An aspartate sits among the mostly nonpolar side chains on one helix of acyl-coenzyme A thioesterase 13, a protein from the flowering-plant group Pentapetalae. That helix and its surroundings were the target site for a 64-residue minibinder, which met them with two helices and a connecting loop.

Target sequence: MEDDIPQKARKLLEGLSKGLGHELEAVTLEGMQVELAQKGLIRCNFVIPKHLSDQDGNWQAGAIAVLVDNVGAAAIFSSFGHLKASVAFDISYYSTAKIQEEVEIEAKVAGHKGKLASVVVKIKKKDSGEMIAMGKQWMTSVNVPQLSRL

Starting binder: MSRRLERFLNAFLDFVLGVERYLERKFSEEELERILLYLARLFGVRVRSREEARELVREAMRRR

Here is the predicted structure of the unmutated complex.
């Protein structure tokens, strides 16, 4: 049962589609491939589609933010097997990426103390390793056995 | 309006319009308010109420 927690996190990311953010999240995450799912570590590959790019062909900042939020939450889930509420969220944008470029999204639990956990999400161009964005968030850990609105 | 808020509203508008075009459907005003509140939190933009969110949605949509 516990050895299935990373697989449940993978399935949550693959099946995201409910609530107000459900359609927005589903469109944003569509086509994302979960390359690795381990306790406290999620790594995904993503090819930037045209519908998530601005008129200059750059990947939209809003789409990046939604990815950071969801992949980060999945990494927290992969460690604890349950939902958490964000208490702090920050994203730094370093560079842009274009339509059809492949990116790597890696979320890693950075630490925890009691019910609080932190996660860092790094997004890089897969071919060069260039940093596109980095998200940091602290989330409160609660023992709720049912799914959150991931 | 502040520079940060203006950039946020433009990002919100571009993102929502792209998603609507892809899904071939329009979000209701209520859906847009919830999306705006969600994205504002991710961008560090403070929105104090649903009424403020509604006003910001309408402002963003006028920028089309």

All structures and binding outcomes here were computed predictions, with nothing measured. Each variant was made from the best binder so far, the working design, and judged against it.

The first variant put leucine in place of Gly18, which grazed the target's His51 from the first helix, and alanine in place of Phe43, which rested on the target's Ala61 and Gly62 from the second. Bearing these mutations, the binder was predicted to bind far less strongly. Leu18 reached the target's Leu52 and Gln60, but the binder's Asp14 lost its backbone hydrogen bond to Gln60, and Ala43 made no lasting contact. Crowding at one position or a gap at the other could have been responsible.

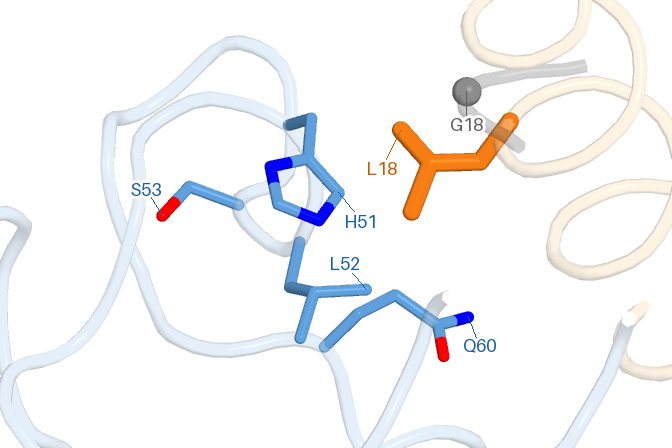
Leucine in place of Gly18 near target His51, Leu52 and Gln60, with the old side chain gray, the new one orange and target residues blue. Here and below, any dashes link polar atoms that lie close in one sampled model; a bond that most other predictions lack is treated as absent in the text.

Next came lysine in place of Leu23, a first-helix residue lying against the target's Glu23 and Val27. Owing to this mutation, the modelled complex strengthened, and Lys23 entered the working design. Lysine kept the Val27 contact, while the binder's Glu31 no longer sat close to the target's Glu23. Less repulsion between those two acids may explain the gain.

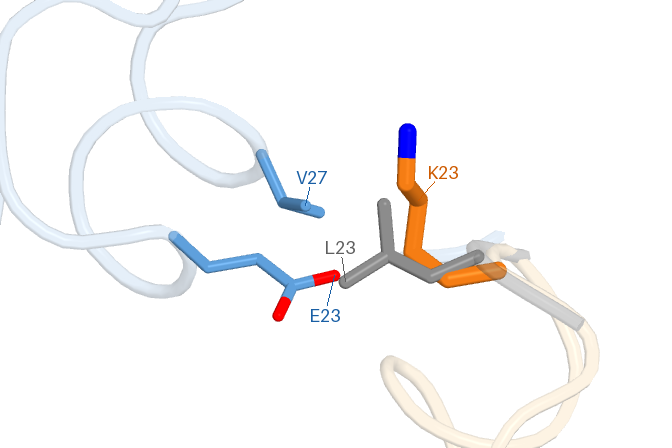
Lysine in place of Leu23, with target Glu23 and Val27.

Tyrosine in place of Phe15 was paired with leucine in place of Arg25. From the first helix, Phe15 had nestled against the target's Leu24, Gly62, Ala63 and Val66; from the loop, Arg25 had formed a salt bridge with its Glu23. In this variant, predicted recognition of the target was poorer. Tyr15 kept those neighbors and added a hydrogen bond to the target's Thr28, but the salt bridge vanished and the binder's Tyr38 left Leu24. The losses apparently outweighed the new bond.

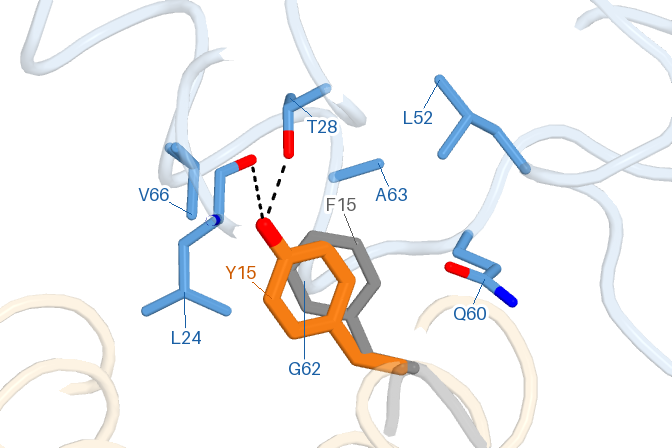
Tyrosine in place of Phe15, with target Leu24, Thr28, Gly62 and Val66.

Another variant had phenylalanine in place of Val19, which touched the target's Val27 from the first helix, and serine in place of Phe43, which covered the target's Ala61 and Gly62. In this binder, the pair reduced computed binding. Phe19 spread onto the target's Glu23 and Leu24 as well, whereas Ser43 found no stable partner. Extra contact on one helix may have failed to repay the ring lost from the other.

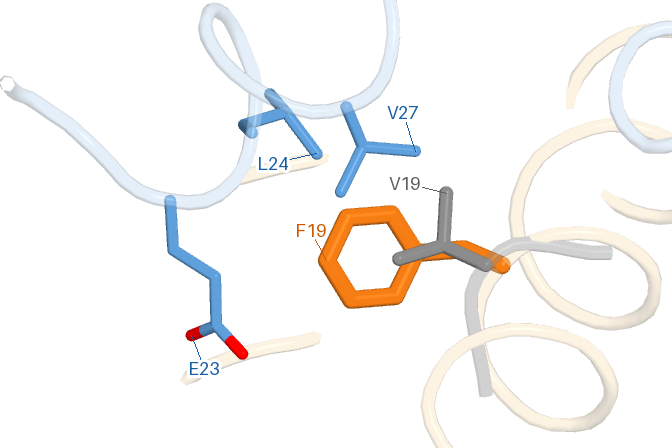
Phenylalanine in place of Val19, with target Glu23, Leu24 and Val27.

Aspartate in place of Phe15 changed the residue facing the target's Leu24, Gly62, Ala63 and Val66. With this mutation, the binder was expected to bind far less strongly, and it could not be placed reliably on the target. A short, charged side chain is costly to pull out of water, and this nonpolar patch probably offered nothing in return.

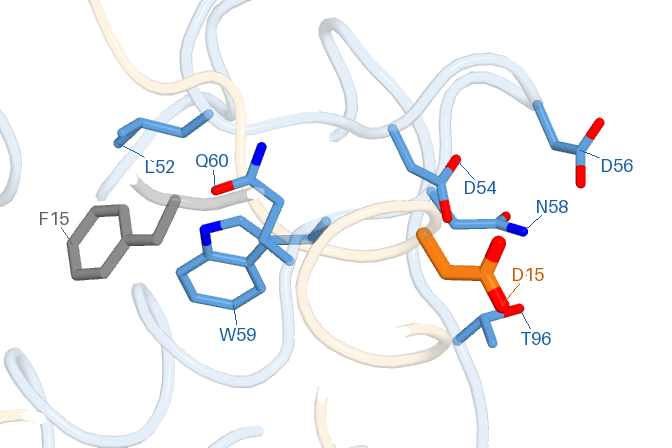
Aspartate in place of Phe15, overlaid on the earlier design's pose, with target Leu52, Asp54, Trp59 and Gln60.

Then came tyrosine in place of Arg25, the loop's salt-bridge partner for the target's Glu23. As a result, the predicted complex weakened greatly. Tyr25 leaned on the target's His22 instead, suggesting that an aromatic contact was a poor trade for the charge pair.

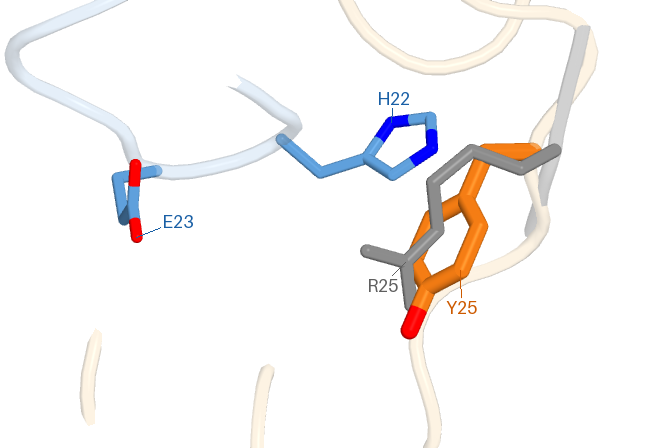
Tyrosine in place of Arg25, with target His22 and Glu23.

On the second helix, tryptophan went in place of Leu42, which sat among the target's Ala65, Val66, Asp69 and Phe89. Modelled recognition in this variant was much poorer. Trp42 lost Val66 but reached the target's Val68, Ile91 and Gln137, and the binder's Arg41 settled against Phe89. The wider contact does not explain the decline, though the double ring may have been too bulky to seat well.

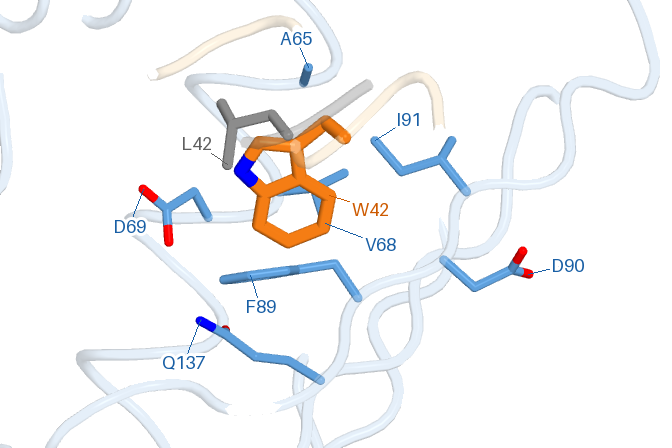
Tryptophan in place of Leu42, with target Ala65, Asp69, Phe89 and Ile91.

Methionine in place of Phe15, on the patch around the target's Leu24, came with isoleucine in place of Tyr22. That first-helix tyrosine had touched the target's Val27, Glu30 and His51 and hydrogen-bonded to Glu30. Together, the mutations left predicted binding about the same, and neither was kept. Met15 preserved the ring's contacts, while Ile22 held only His51. Elsewhere, the binder's Asp14 pressed against the target's Gln60, and Arg41 formed a salt bridge with the target's Asp69, perhaps offsetting the losses.

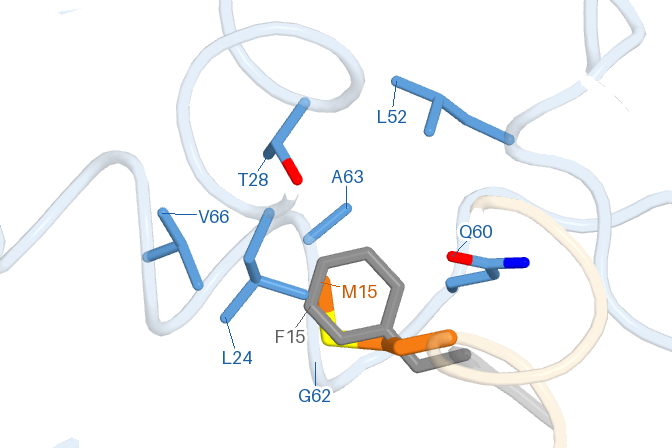
Methionine in place of Phe15, with target Leu24, Gly62, Ala63 and Val66.

Two neighbors then changed together, with methionine in place of Leu42 and leucine in place of Phe43. Between them, the originals had covered the target's Ala61, Gly62, Ala65, Val66, Asp69 and Phe89. Carrying both mutations, the binder was predicted to hold the target far less tightly. Met42 lost Val66 and Leu43 shifted to the target's Tyr93, leaving Gly62 to the binder's Leu39. Both replacements were hydrophobic, so shape seemed to matter here too.

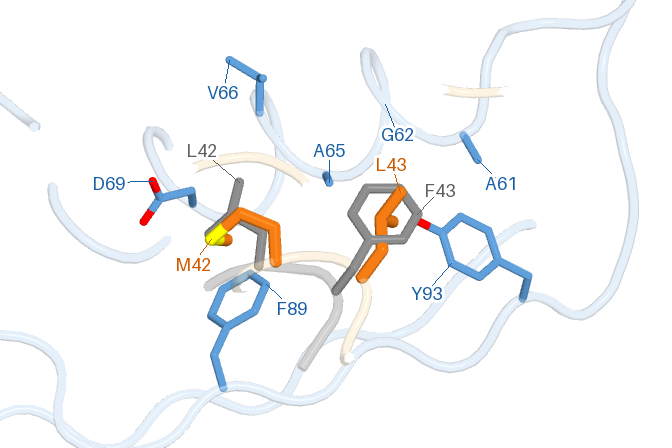
Methionine in place of Leu42 and leucine in place of Phe43, with target Gly62, Ala65, Phe89 and Tyr93.

Leucine in place of Tyr22 altered the side chain spanning the target's Val27, Glu30 and His51. Owing to this mutation, the computed complex weakened sharply. Leu22 kept Val27 and His51 but lost Glu30, and the binder's Phe15 came away from the target's Gly62, Ala63 and Val66. Losing the Glu30 hydrogen bond had been tolerated with Ile22 and Met15, so the disturbance at position 15 may have been the greater cost.

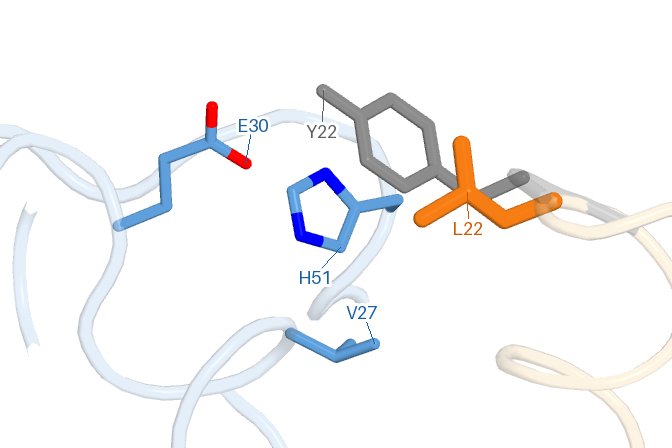
Leucine in place of Tyr22, with target Val27, Glu30 and His51.

Phenylalanine was next put in place of both Arg25, which paired with the target's Glu23, and Leu42, which lay by its Ala65 and Phe89. In this variant, predicted recognition was far poorer. No trustworthy binding arrangement emerged, so contacts cannot explain the result, although an aromatic residue had already fared badly at each position separately.

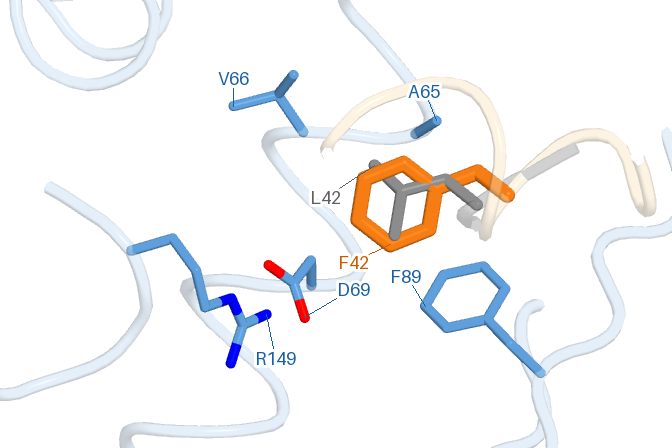
Phenylalanine in place of Leu42, with target Ala65, Val66, Asp69 and Phe89.

Glutamate in place of Asp14, which had a backbone hydrogen bond to the target's Gln60, accompanied leucine in place of Phe15, which faced the target's Leu24, Gly62, Ala63 and Val66. In this binder, the mutations boosted predicted binding, and both joined the working design. Leu15 gave up Val66 but gained its own backbone bond to Gln60. Glu14 kept the existing bond, despite nearing the target's similarly charged Asp54. The binder's Lys23 also met the target's Glu23, and Arg41 formed a salt bridge with the target's Asp69. A smaller residue at 15 may have let the helix settle better, though either mutation could have contributed.

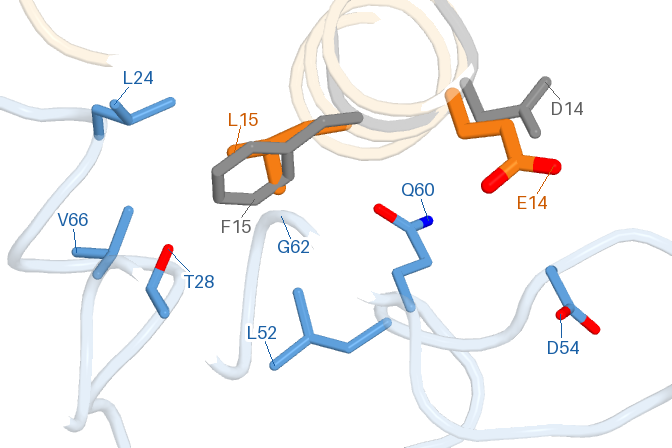
Leucine in place of Phe15 and glutamate in place of Asp14, with target Leu24, Asp54, Gln60 and Gly62.

The second helix then received arginine in place of Tyr38 and isoleucine in place of Leu42. Tyr38 had touched the target's Leu24 and Val66 and hydrogen-bonded to its Asp69, which Leu42 also contacted. Bearing this pair, the binder was expected to bind much less strongly. Arg38 turned to a salt bridge with the target's Glu25, Ile42 lay against the target's Ala65, Asp69, Phe89 and Ile91, and the binder's Arg41 lost its bridge. Leaving Asp69 without those polar partners was one plausible cause.

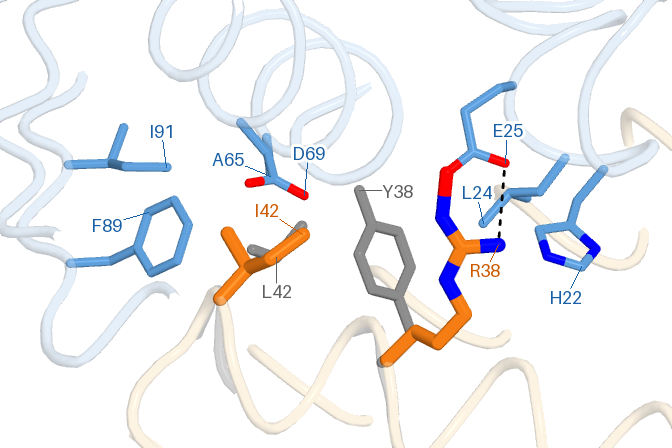
Isoleucine in place of Leu42 and arginine in place of Tyr38, with target Glu25, Ala65, Asp69 and Phe89.

In the loop, tyrosine went in place of Phe27, which only brushed the target's Glu23. With this change, the modelled complex stayed about as strong as before, and the working design was unchanged. Tyr27 hydrogen-bonded to Glu23, and the binder's Tyr38 to the target's Glu25. Such bonds may have gained little over those the same groups could make with water.

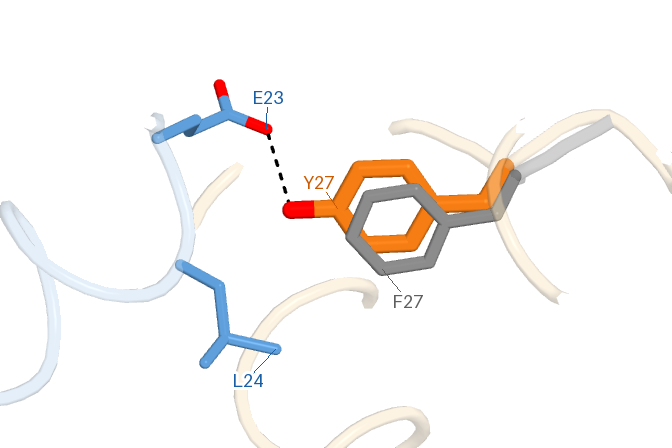
Tyrosine in place of Phe27, with target Glu23 and Leu24.

Lysine in place of Arg25, the partner of the target's Glu23, was combined with tyrosine in place of Leu42, beside the target's Ala65 and Phe89. Computed recognition in this variant was much poorer. Lys25 preserved the salt bridge, and Tyr42 hydrogen-bonded to the target's Asp69 and Gln137. However, the binder's Leu15, Tyr38 and Arg41 lost their respective links to the target's Gln60, Val66 and Asp69. As with tryptophan, a large ring at 42 may have unseated the binder, although lysine's share was not isolated.

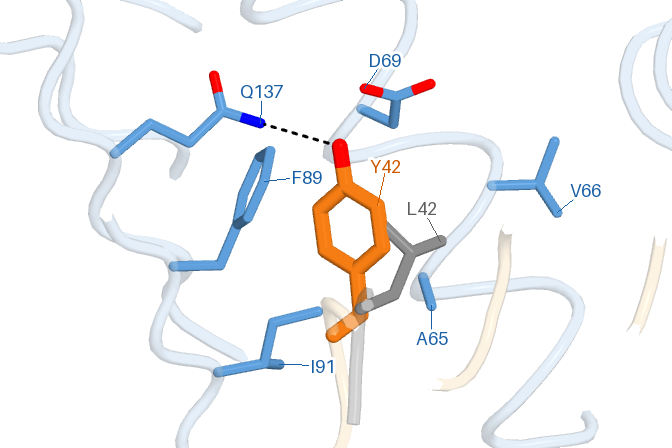
Tyrosine in place of Leu42, with target Asp69, Phe89, Ile91 and Gln137.

Serine in place of Gly18 came with tyrosine in place of Phe27; the old residues had merely skimmed the target's His51 and Glu23, respectively. Here the pair improved predicted binding, and both were carried forward. Ser18 hydrogen-bonded to the target's Gln60 and the backbone of His51, while Tyr27 bonded to Glu23. The binder's Arg34, Ile35 and Tyr38 gained contacts with the target's Leu150, His22 and Arg149, respectively, although Glu14's backbone bond, Arg41's salt bridge and Tyr38's contact with the target's Val66 disappeared. Since Tyr27 alone had changed little, the small, polar serine probably made the difference, by itself or together with the tyrosine.

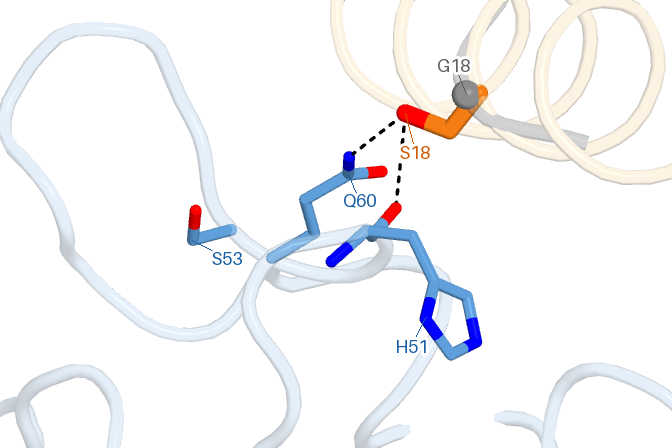
Serine in place of Gly18, with target His51, Ser53 and Gln60.

Another variant carried proline in place of Leu15 and asparagine in place of Tyr38. Leu15 had engaged the target's Leu24, Gln60, Gly62 and Ala63, and Tyr38 the target's Leu24, Asp69, Arg149 and Leu150. With these mutations, the binder was predicted to bind far more weakly. Pro15 retained only Gly62, Asn38 scarcely reached the target's Glu25 and Asp69, and the binder's Tyr27 and Arg34 lost their hydrogen bonds. Proline tends to distort helices and asparagine lacks tyrosine's reach, so both could have done harm.

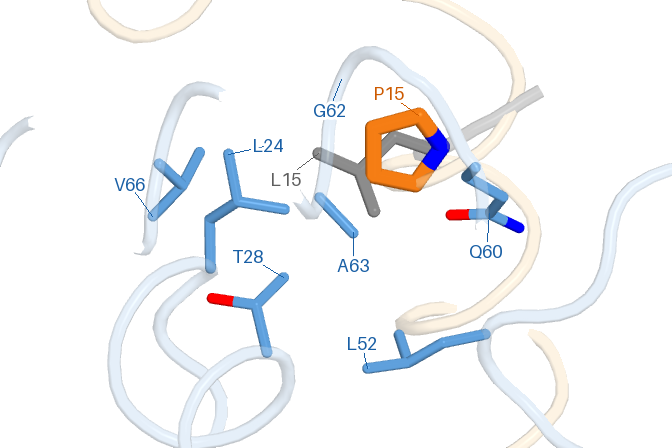
Proline in place of Leu15, with target Leu24, Gln60, Gly62 and Ala63.

Phenylalanine in place of Leu15 returned the starting residue to the spot against the target's Leu24, Gly62 and Ala63. Owing to this reversal, the modelled complex weakened. Phe15 kept the backbone bond to the target's Gln60, and both it and Leu42 reached the target's Val66. Yet the binder's Ser18, Arg34 and Tyr38 lost their links to the target's His51, Leu150 and Arg149. In this setting leucine was preferred, possibly because the larger ring shifted the binder away from those partners.

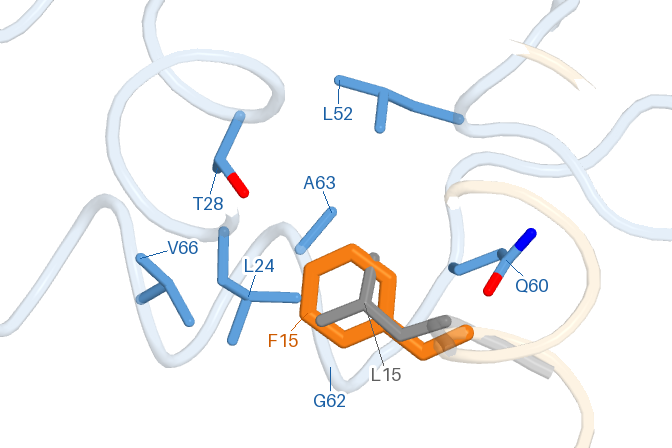
Phenylalanine in place of Leu15, with target Leu24, Gln60, Ala63 and Val66.

Phenylalanine in place of Leu15, on that same patch, was also tried with methionine in place of Tyr38, the hydrogen-bond partner of the target's Asp69. In this variant, predicted recognition was poorer than in the working design. Phe15 added the target's Thr28 and Val66, while Met38 touched only Val66. The binder's Arg34 and Arg41 gained salt bridges to the target's Glu25 and Asp69, but Ser18 and Tyr27 lost hydrogen bonds to the target's His51 and Glu23. Phenylalanine alone had already caused a decline, so methionine's part remained unclear.

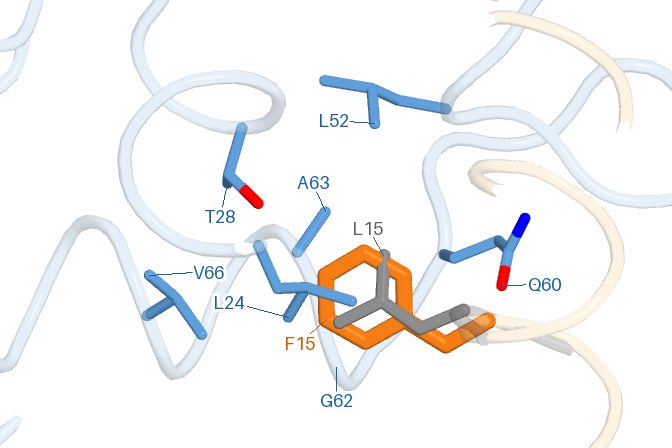
Phenylalanine in place of Leu15, with target Leu24, Thr28, Gly62 and Val66.

The best design overall carried Glu14, Leu15, Ser18, Lys23 and Tyr27. It was predicted to bind far better than the starting binder, with a confidently modelled interface.

Final binder: MSRRLERFLNAFLELVLSVERYKERKYSEEELERILLYLARLFGVRVRSREEARELVREAMRRR

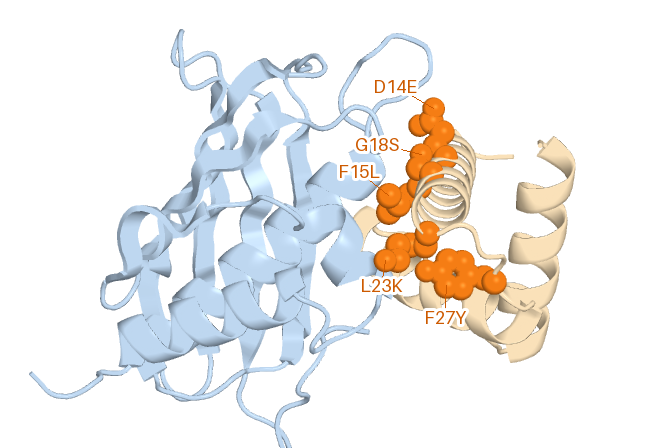
The whole final complex, with the target pale blue, the binder pale orange and side chains that differ from the start as orange spheres.

Taken together, the predictions favored a well-fitted hydrophobic center with polar partners around it. On the binder's first helix, that meant leucine at 15 against the target's Leu24, Gly62 and Ala63, a small hydrogen-bonding serine at 18 by the target's His51 and Gln60, and tyrosine at 22 toward its Glu30. Near the target's acidic Glu23, they favored positive charge, with lysine at 23 and arginine at 25. On the second helix, they favored keeping Leu42 by the target's Ala65 and Phe89, Tyr38 for its Asp69 and Phe43 over its Ala61 and Gly62, although positions 38 and 43 were only changed alongside others.

The predictions argued against aspartate or proline at 15, aromatic bulk at 42, an uncharged residue at 25 and smaller side chains at 43. At 15 and 42 especially, they preferred a modest leucine to a larger ring that touched more of the target.